# Mutating an antibody Fv against a phage tail assembly chaperone

The target is a phage tail assembly chaperone from Pseudomonadota, possibly a single domain of it: MTNVTITPSEQIIKAATKELVVDDALGRKITLRKPSPLANLDFAKAAGGSELNMLYLAEVAHLKFVCAIDGEPVPTPASEAQLRALYQRLGEEGNEAAQRGVAASFINVATSESELKNS

The starting antibody Fv is: VH: QVQLVESGGGVVRPGRSLRLSCAASGFTISEYDMNWVRQAPGKGLEWVAYIMQFYLFKYYRDSVKGRFTISRDDSKNTLYLQMNSLRTEDTAVYYCARRDLTRERGSLTLYGMDVWGLGTTVTVSS VL: DIVMTQSPLSLSVTPGEPASISCRSSQSLLYGNGENFLDWYLQKPGHSPQLLIYLASNRFSGVPDRFSGSGSGTEYTLKISRVEAEDVGVYYCMQGHYVVSTFGQGTKLEIK

Backbone model:
């Protein structure tokens, strides 16, 4: 493993952005990242805002974490049409892998420090 | 035995803050959607906020958005409600409640709020 | 927000007689999978609420079979086939279909 020297500002930026790569059953590599505040807003609009269905959200919420498929960038869905297109593109195998990866990295991580800052 | 116990209620003046806690025992709170529901004296039930077990999404009723923050500490198996800029209309008994959303054989099922705490009283008065 | 409207708001029933409570939502609670996301709760005097019915018609574990729920879309009904003294309290419907949940106003059930 090669160690790379990173400047202090790059270290801060790098530490603030965490990526996870998961493999789906078709052998694709799905890259996951915490969505930016703007991506969260766009996703909320795409998913129906305050009229958002609970089960629909449970089925599609992982999509806002998807940022690349096989290294090719994927924008956060900003409309229901884009959301449905990404869901269909991932298919059964891609959605399973992305859901599993989000659950493992972005939900099960201890949040004590983050919650203290936010409260 | 499955149980929720709220604490942190009290009497405060408008504009002040309180933090409610909801300690869970007999189950792991990260496996459930967790809710705050309130009931003003002599009034009906009013949903306040929830935190989704998946993705940690947080949703609030409009009247508390920006003032209240729901959070969860999984290491303490405890749900919180931080209530800032309290108003007299926030006076109520506050309940926490769990809600199960499970995937069985590929199918999602959303259950009701099956376990409720005993409630903690918040009084906001001049 | 989805408005949940219950009727009647108060009900006085002779023990052993049936009771019926209706709940209407301002929007459909029917999801594309065929489920209606409507719950019924009972709050007995001095107690926390307890779940009776979920998904419009499913009795929660331990709820007597004299309680039944029905309905679809925007109209739902809770029925008690024979009211007993222990059924006294306030009944609430709740929609859990959308991320912003809402309760009905409540129906107080009393024994004559």
């Amino acid at each position: 493993m090669t160690n790379v020297t990173i400047t202090p500002s790059e270290q801060i930026i790098k530490a603030a952005t965490k990526e996870l790569v998961v493999d789906d059953a078709l052998g694709r590599k799905i890259t996951l990242r915490k969505p930016s505040p703007l991506a969260n807003l766009d996703f909320a609009k795409a998913a129906g805002g305050s009229e958002l269905n609970m089960l629909y959200l449970a089925e599609v919420a992982h999509l806002k974490f998807v940022c690349a498929i096989d290294g090719e960038p994927v924008p956060t869905p900003a409309s229901e049409a884009q959301l449905r297109a990404l869901y269909q593109r991932l298919g059964e195998e891609g959605n399973e892998a992305a859901q599993r990866g989000v659950a493992a990295s972005f939900i099960n991580v201890a949040t004590s420090e983050s919650e203290l800052k936010n409260s | 035995q499955v149980q929720l116990v709220e604490s942190g209620g009290g009497v405060v003046r408008p504009g002040r803050s309180l933090r409610l806690s909801c300690a869970a025992s007999g189950f792991t709170i990260s496996e459930y959607d967790m809710n705050w529901v309130r009931q003003a004296p002599g009034k009906g039930l009013e949903w306040v906020a929830y935190i989704m077990q998946f993705y940690l999404f947080k949703y609030y009723r409009d009247s508390v958005k920006g003032r209240f923050t729901i959070s969860r500490d999984d290491s303490k198996n405890t749900l919180y409600l931080q209530m800032n800029s309290l108003r007299t209309e926030d006076t109520a008994v506050y309940y926490c409640a769990r809600r199960d959303l499970t995937r069985e054989r590929g199918s999602l099922t959303l259950y009701g709020m099956d376990v409720w705490g005993l409630g903690t009283t918040v009084t906001v008065s001049s | 927000d989805i408005v949940m409207t219950q009727s009647p708001l108060s009900l006085s029933v002779t023990p052993g007689e049936p009771a019926s409570i209706s709940c209407r939502s301002s929007q459909s609670l029917l999801y594309g999978n065929g489920e209606n996301f409507l719950d019924w709760y009972l709050q007995k005097p001095g107690h926390s609420p307890q779940l009776l019915i979920y998904l419009a018609s499913n009795r929660f574990s331990g709820v007597p079979d004299r309680f039944s729920g029905s309905g679809s879309g925007t109209e739902y009904t809770l029925k008690i086939s024979r009211v007993e003294a222990e059924d006294v309290g306030v009944y609430y419907c709740m929609q859990g279909h959308y991320v912003v949940s809402t309760f009905g106003q409540g129906t107080k059930l009393e024994i004559k």

The site centres on a target loop, residues 49 to 53, and the helical stretch that follows. The light chain holds the loop and target L55, with CDR-L3 making backbone hydrogen bonds to target L52 and M54. Heavy-chain CDR-H3 lies against target M54, L55, A58 and E59, while CDR-H2 covers a largely hydrophobic surface that includes target L57, A61, F65, V102 and I107.

All structures and binding effects here come from computation, not measurement. Numbering is sequential along each chain. Each design is compared with the parent sequence, meaning the best one so far, and only improvements are carried forward.

## Design 1

For binding to the target, N to G at light-chain position 33 is predicted to be neutral. This CDR-L1 asparagine only grazes target L55, and glycine makes no lasting contact. The pose shifts, but the side chain seems to contribute little.

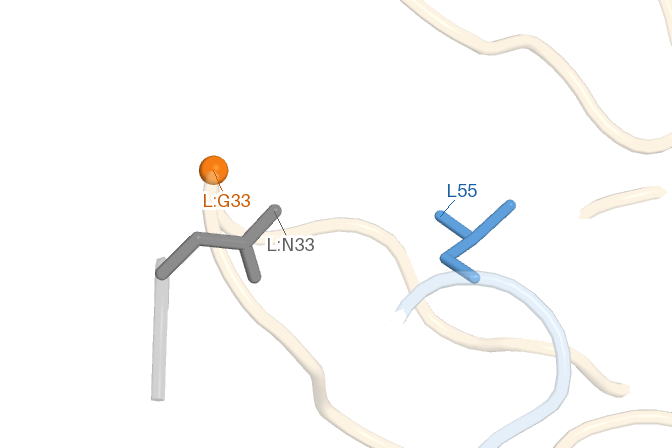
Light-chain N to G at position 33, with the old side chain in gray, the new residue in orange and target L55 in blue. Throughout, dashed lines are the polar contacts of just the one model drawn; the description keeps to bonds found in a majority of the models.

## Design 2

With L to I at heavy-chain position 108 and Y to P at light-chain position 98, affinity is expected to decrease. In the parent sequence, the leucine rests on target L55, A58 and E59, and the tyrosine on target E51. The variant has no reliable pose. Proline might distort CDR-L3, or the β-branched isoleucine might fit the helix poorly, but the two cannot be separated.

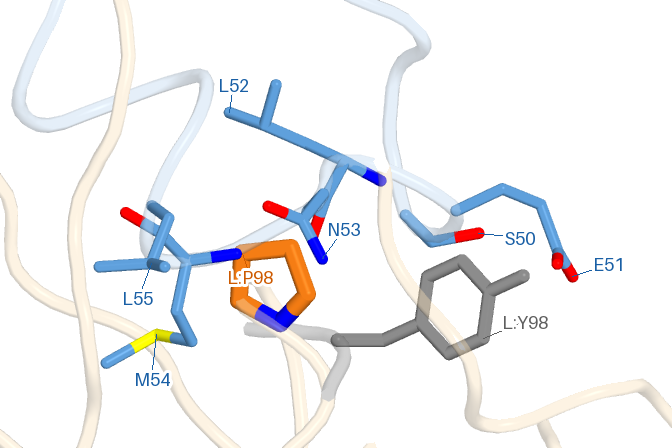
Light-chain Y to P at position 98, superposed on the parent pose beside target residues S50 to L55.

## Design 3

The variant with light-chain N to Y at position 33 and V to T at position 99 is predicted to bind less avidly than the parent sequence. The asparagine is peripheral, whereas the valine sits among target S50, L52 and M54 and pairs its backbone with target L52. A hydroxyl may be unwelcome there, though without a dependable pose the bulky tyrosine remains a suspect too.

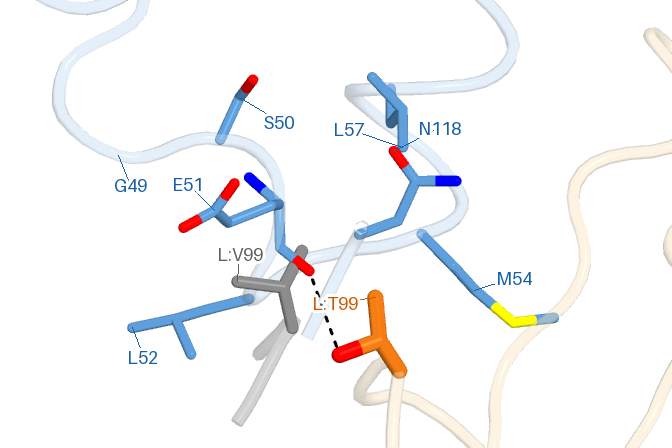
Light-chain V to T at position 99, near target S50, L52, M54 and L57.

## Design 4

Together, S to R at heavy-chain position 107 and Y to R at light-chain position 98 are computed to be beneficial for binding. Neither residue at heavy-chain 107 holds a steady contact. Light-chain R98 lies against target E51, as the tyrosine does, and adds a hydrogen bond to its backbone. A positive donor beside an acidic residue is the plausible explanation, and both mutations are kept.

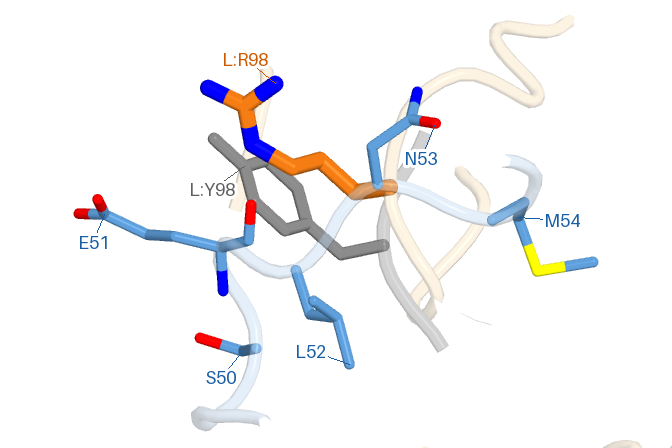
Light-chain Y to R at position 98, beside target residues S50 to M54.

## Design 5

With heavy-chain Q to Y at position 53 and R to K at position 103, plus light-chain R to W at position 98, affinity is predicted to decrease sharply. The glutamine only brushes target I107, but heavy-chain R103 forms a salt bridge with target E59 and a hydrogen bond to target Q99, and light-chain R98 engages target E51. No trustworthy pose emerges, so disruption of these polar anchors is only an inference.

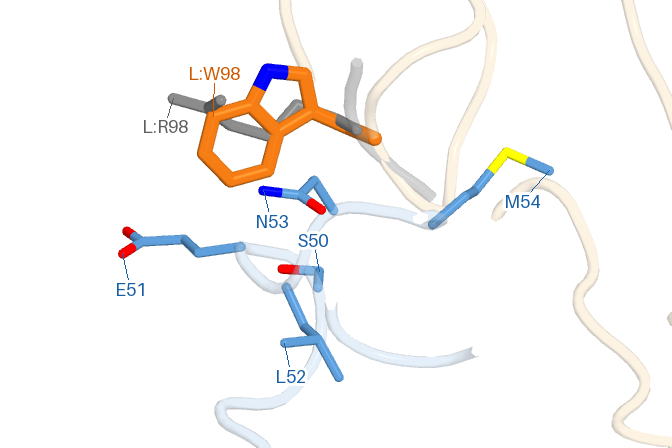
Light-chain R to W at position 98, beside target residues S50 to M54.

## Design 6

The variant with L to M at heavy-chain position 56 is expected to bind about as well as the parent sequence. The CDR-H2 leucine has no persistent partner here, and methionine reaches target A110. That small contact apparently adds little, so leucine stays.

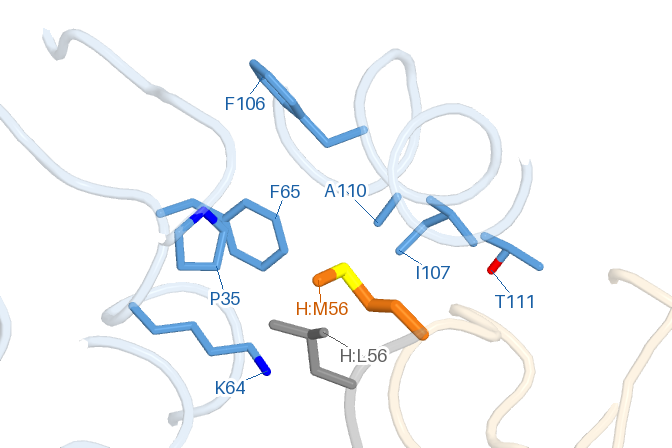
Heavy-chain L to M at position 56, near target F65, F106, I107 and A110.

## Design 7

For binding, D to E at heavy-chain position 33 is modelled as neutral. Either acid at this CDR-H1 position merely skims target M54. A salt bridge appears elsewhere, between heavy-chain K58 and target E115, without evident benefit.

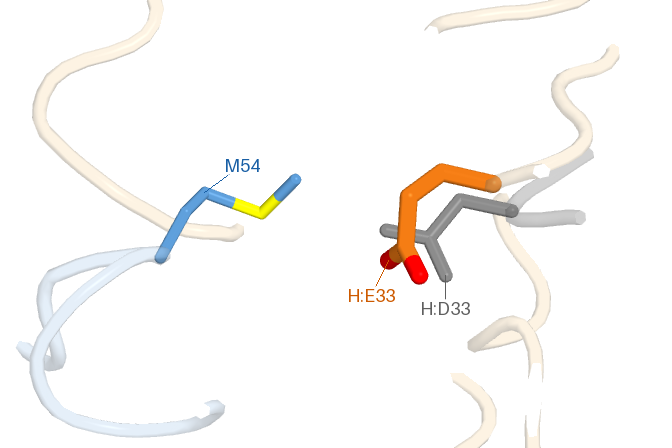
Heavy-chain D to E at position 33, next to target M54.

## Design 8

With heavy-chain F to S at position 54, K to E at position 58 and R to L at position 99, affinity is expected to increase. The contacts do not explain why. Serine gives up most of the phenylalanine's packing against target I107, position 58 has no steady partner either way, and position 99 still only brushes target M54. Heavy-chain Y59 also loses target L57. All three mutations enter the parent sequence, with none singled out for credit.

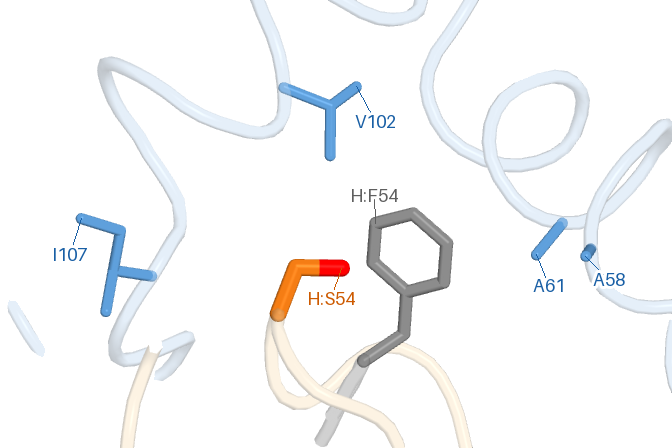
Heavy-chain F to S at position 54, near target A58, A61, V102 and I107.

## Design 9

The variant with R to Y at light-chain position 98 is predicted to bind less avidly than the parent sequence. Tyrosine still leans on target E51 but loses the hydrogen bond to its backbone. Nearby packing on target S50 and N53 also goes, and new hydrogen bonds to target N53 and Q99 apparently do not compensate. This reversion isolates the light-chain arginine from design 4 and supports its value.

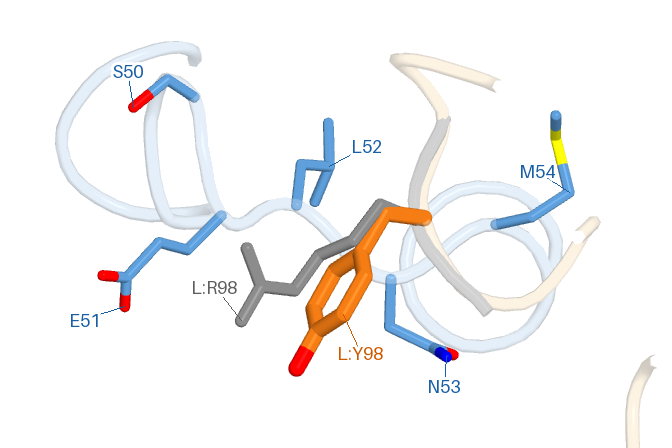
Light-chain R to Y at position 98, beside target residues S50 to M54.

## Design 10

For binding to the target, F to E at heavy-chain position 57 is predicted to be beneficial. The phenylalanine lies against target F43, L57 and A61. Glutamate keeps the contact with target F43 and forms a salt bridge with target K64, while heavy-chain Y59 regains target L57. Pairing with the lysine beside this hydrophobic patch seems worth more than the ring, and the mutation is carried forward.

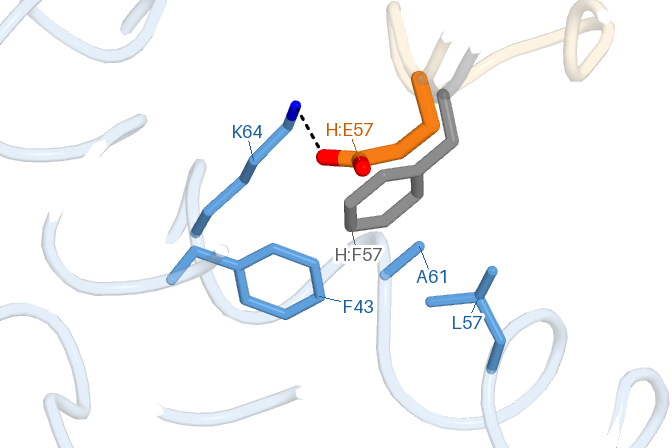
Heavy-chain F to E at position 57, among target F43, L57, A61 and K64.

## Design 11

With L to F at heavy-chain position 101, affinity is expected to decrease. The CDR-H3 leucine contacts target A58, and the ring extends this to target M54 and L55. However, heavy-chain L110 loses target M54, heavy-chain L56 loses target F65, and the backbone of heavy-chain Y55 loses its hydrogen bond to target K64. The larger residue appears to gain contacts at the expense of others.

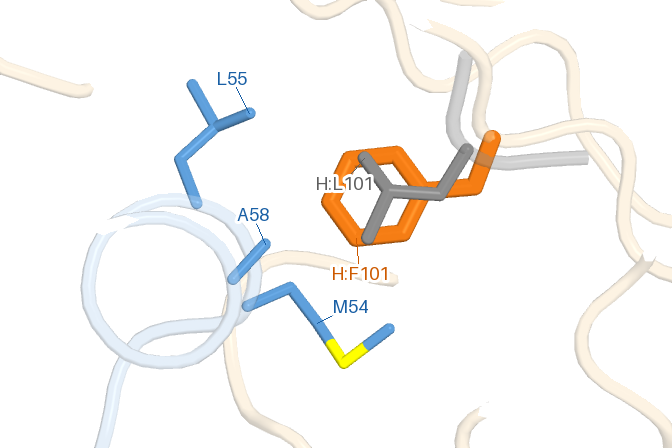
Heavy-chain L to F at position 101, near target M54, L55 and A58.

## Design 12

The variant with L to M at heavy-chain position 56 is predicted to bind more avidly than the parent sequence. Leucine by now touches target F65 and V109. Methionine settles among target K34, F65 and F106, with a hydrogen bond from its backbone to target K64. Heavy-chain Y59 gains target L52, while light-chain R98 loses its bond to the target E51 backbone but is salt-bridged to that side chain.

This mutation, neutral in design 6, is now kept. The intervening mutations may have brought the flexible side chain within reach of the aromatic patch.

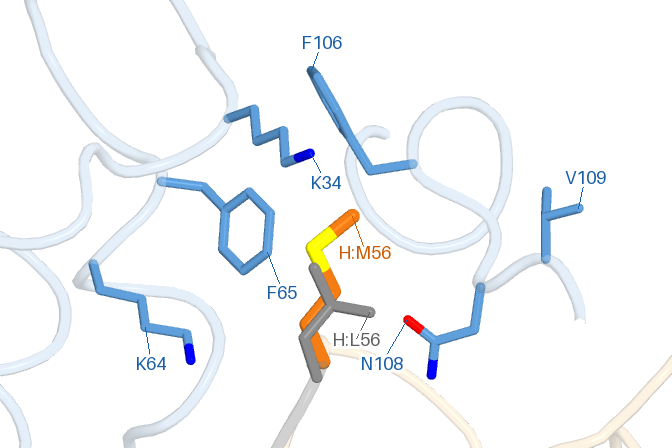
Heavy-chain L to M at position 56, near target K34, K64, F65 and F106.

## Design 13

Combining L to I at heavy-chain position 101 with H to Y at light-chain position 97 is expected to be neutral for binding. Isoleucine, like leucine, only grazes target M54 and L55. Tyrosine loses the histidine's packing on target N53 but preserves the backbone hydrogen bonds to target N53 and M54, suggesting that the main chain matters most here. The salt bridge to target E51 and the contact of heavy-chain Y59 with target L52 disappear without apparent net cost.

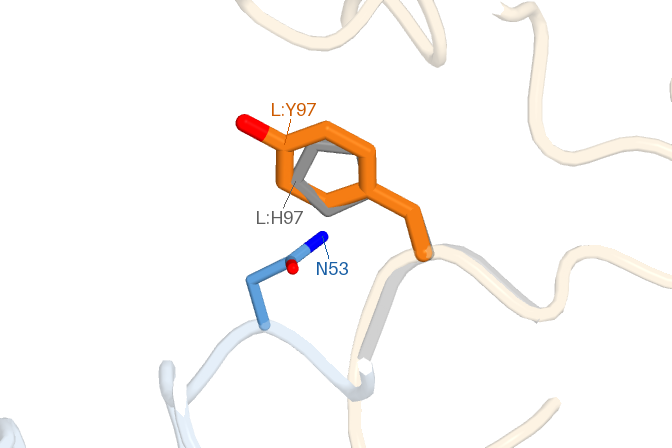
Light-chain H to Y at position 97, next to target N53.

## Design 14

With heavy-chain Y to S at position 55 and L to I at position 101, plus light-chain S to T at position 101, affinity is expected to stay put. The tyrosine spans target A61, H62, F65, Q99 and V102, whereas serine scarcely reaches target I107. The pose shifts, however, and heavy-chain M56 moves onto target A61 and V102, perhaps standing in for the ring. The isoleucine meets target M54, and light-chain 101 remains without a steady partner.

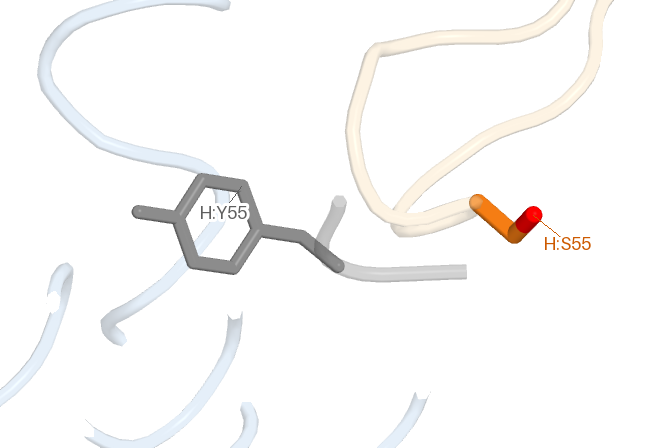
Heavy-chain Y to S at position 55, with the parent superposed on the new pose and no target residue close enough to draw.

## Design 15

The variant with E to F at heavy-chain position 57 and R to Y at light-chain position 98 is predicted to bind far less avidly than the parent sequence. Both rings find surfaces, phenylalanine on target A44, L52 and L57, and tyrosine on target E51 and L52. But the salt bridges to target K64 and E51 are gone, and heavy-chain Y55 and Y59 lose contacts. As designs 9 and 10 suggest, aromatic packing seems a poor substitute for charged side chains at these positions.

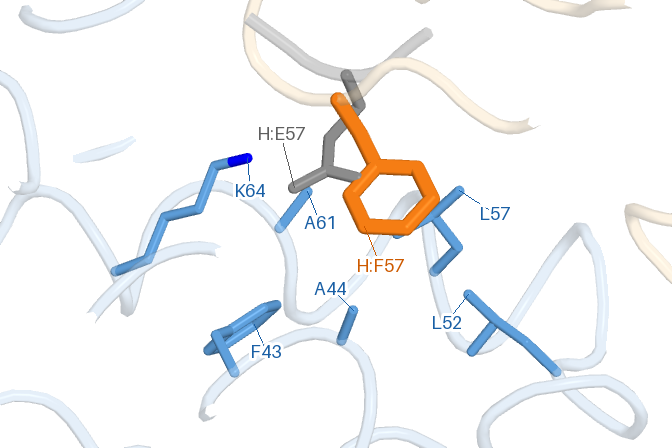
Heavy-chain E to F at position 57, near target F43, A44, L52, L57 and K64.

## Design 16

For binding, heavy-chain Y to S at position 55 with light-chain H to Y at position 97 and V to K at position 100 is computed to be neutral. Serine again surrenders the tyrosine's contacts, just brushing target N108, and the pose shifts to put heavy-chain M56 on target A61, H62 and V102. Light-chain Y97 retains the histidine's interactions, and lysine sits more firmly than valine against target S50. Compensation by the methionine again looks plausible.

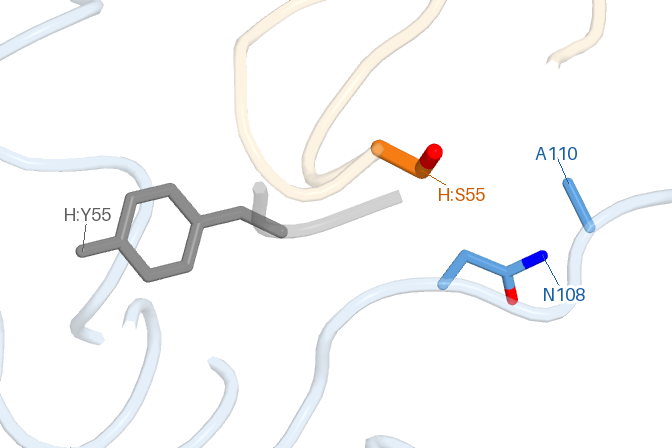
Heavy-chain Y to S at position 55, with the parent superposed on the new pose near target N108 and A110.

## Design 17

With L to V at heavy-chain position 110 and F to L at light-chain position 37, affinity is expected to decrease. Heavy-chain 110 trades target M54 for target L55, which light-chain 37 still touches with a smaller side chain. Thinner coverage of this hydrophobic pair may be the cause, though neither mutation is tested alone. The salt bridge to target E51 also breaks, but design 13 tolerates that.

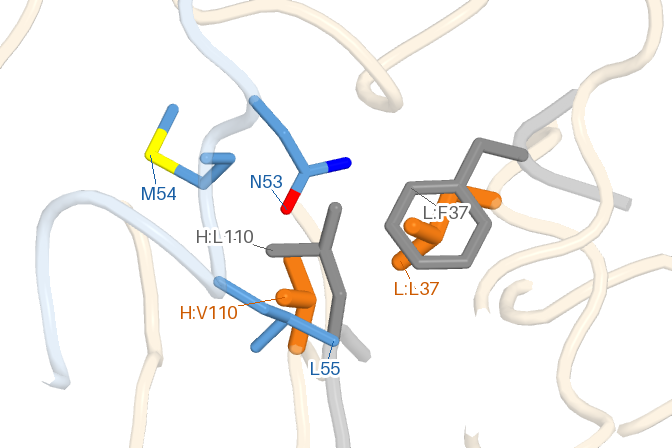
Heavy-chain L to V at position 110 and light-chain F to L at position 37, near target N53, M54 and L55.

## What the target wants

The best overall is design 12: VH: QVQLVESGGGVVRPGRSLRLSCAASGFTISEYDMNWVRQAPGKGLEWVAYIMQSYMEEYYRDSVKGRFTISRDDSKNTLYLQMNSLRTEDTAVYYCARLDLTRERGRLTLYGMDVWGLGTTVTVSS VL: DIVMTQSPLSLSVTPGEPASISCRSSQSLLYGNGENFLDWYLQKPGHSPQLLIYLASNRFSGVPDRFSGSGSGTEYTLKISRVEAEDVGVYYCMQGHRVVSTFGQGTKLEIK

It carries heavy-chain S54, M56, E57, E58, L99 and R107, and light-chain R98. It is predicted to bind far better than the starting Fv, with moderate confidence in the modelled interface.

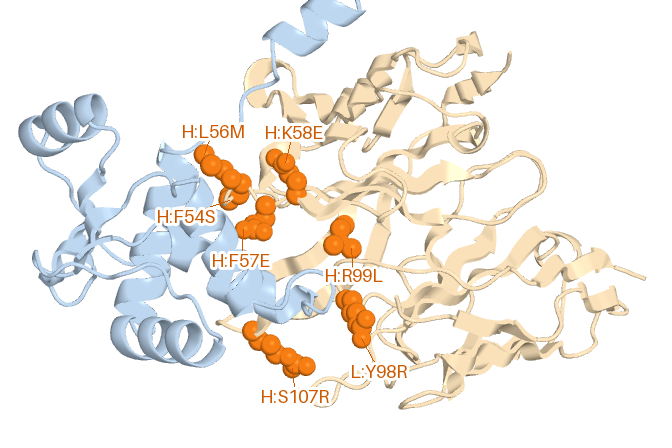
The final complex, with the target in pale blue, the Fv in pale orange and the side chains that differ from the start as orange spheres.

The predictions favor a hydrophobic centre flanked by complementary charges. Heavy-chain Y50, M52, L108 and L110 and light-chain F37 and V99 cover target M54, L55, L57 and A58, while light-chain 97 and 99 hold the target backbone through hydrogen bonds. The best-supported choices are glutamate at heavy-chain 57 facing target K64, arginine at light-chain 98 facing target E51, and, once the other mutations are present, methionine at heavy-chain 56 against target F65 and F106. Heavy-chain R103 pairs with target E59, although it is never tested alone.

The predictions disfavor aromatics in place of heavy-chain E57 or light-chain R98, phenylalanine at heavy-chain 101, and shrinking heavy-chain 110 and light-chain 37 together. Light-chain 97 accepts histidine or tyrosine, and even the well-packed heavy-chain Y55 can give way to serine in the combinations tried, so extensive contact alone is a weak guide to what a position needs.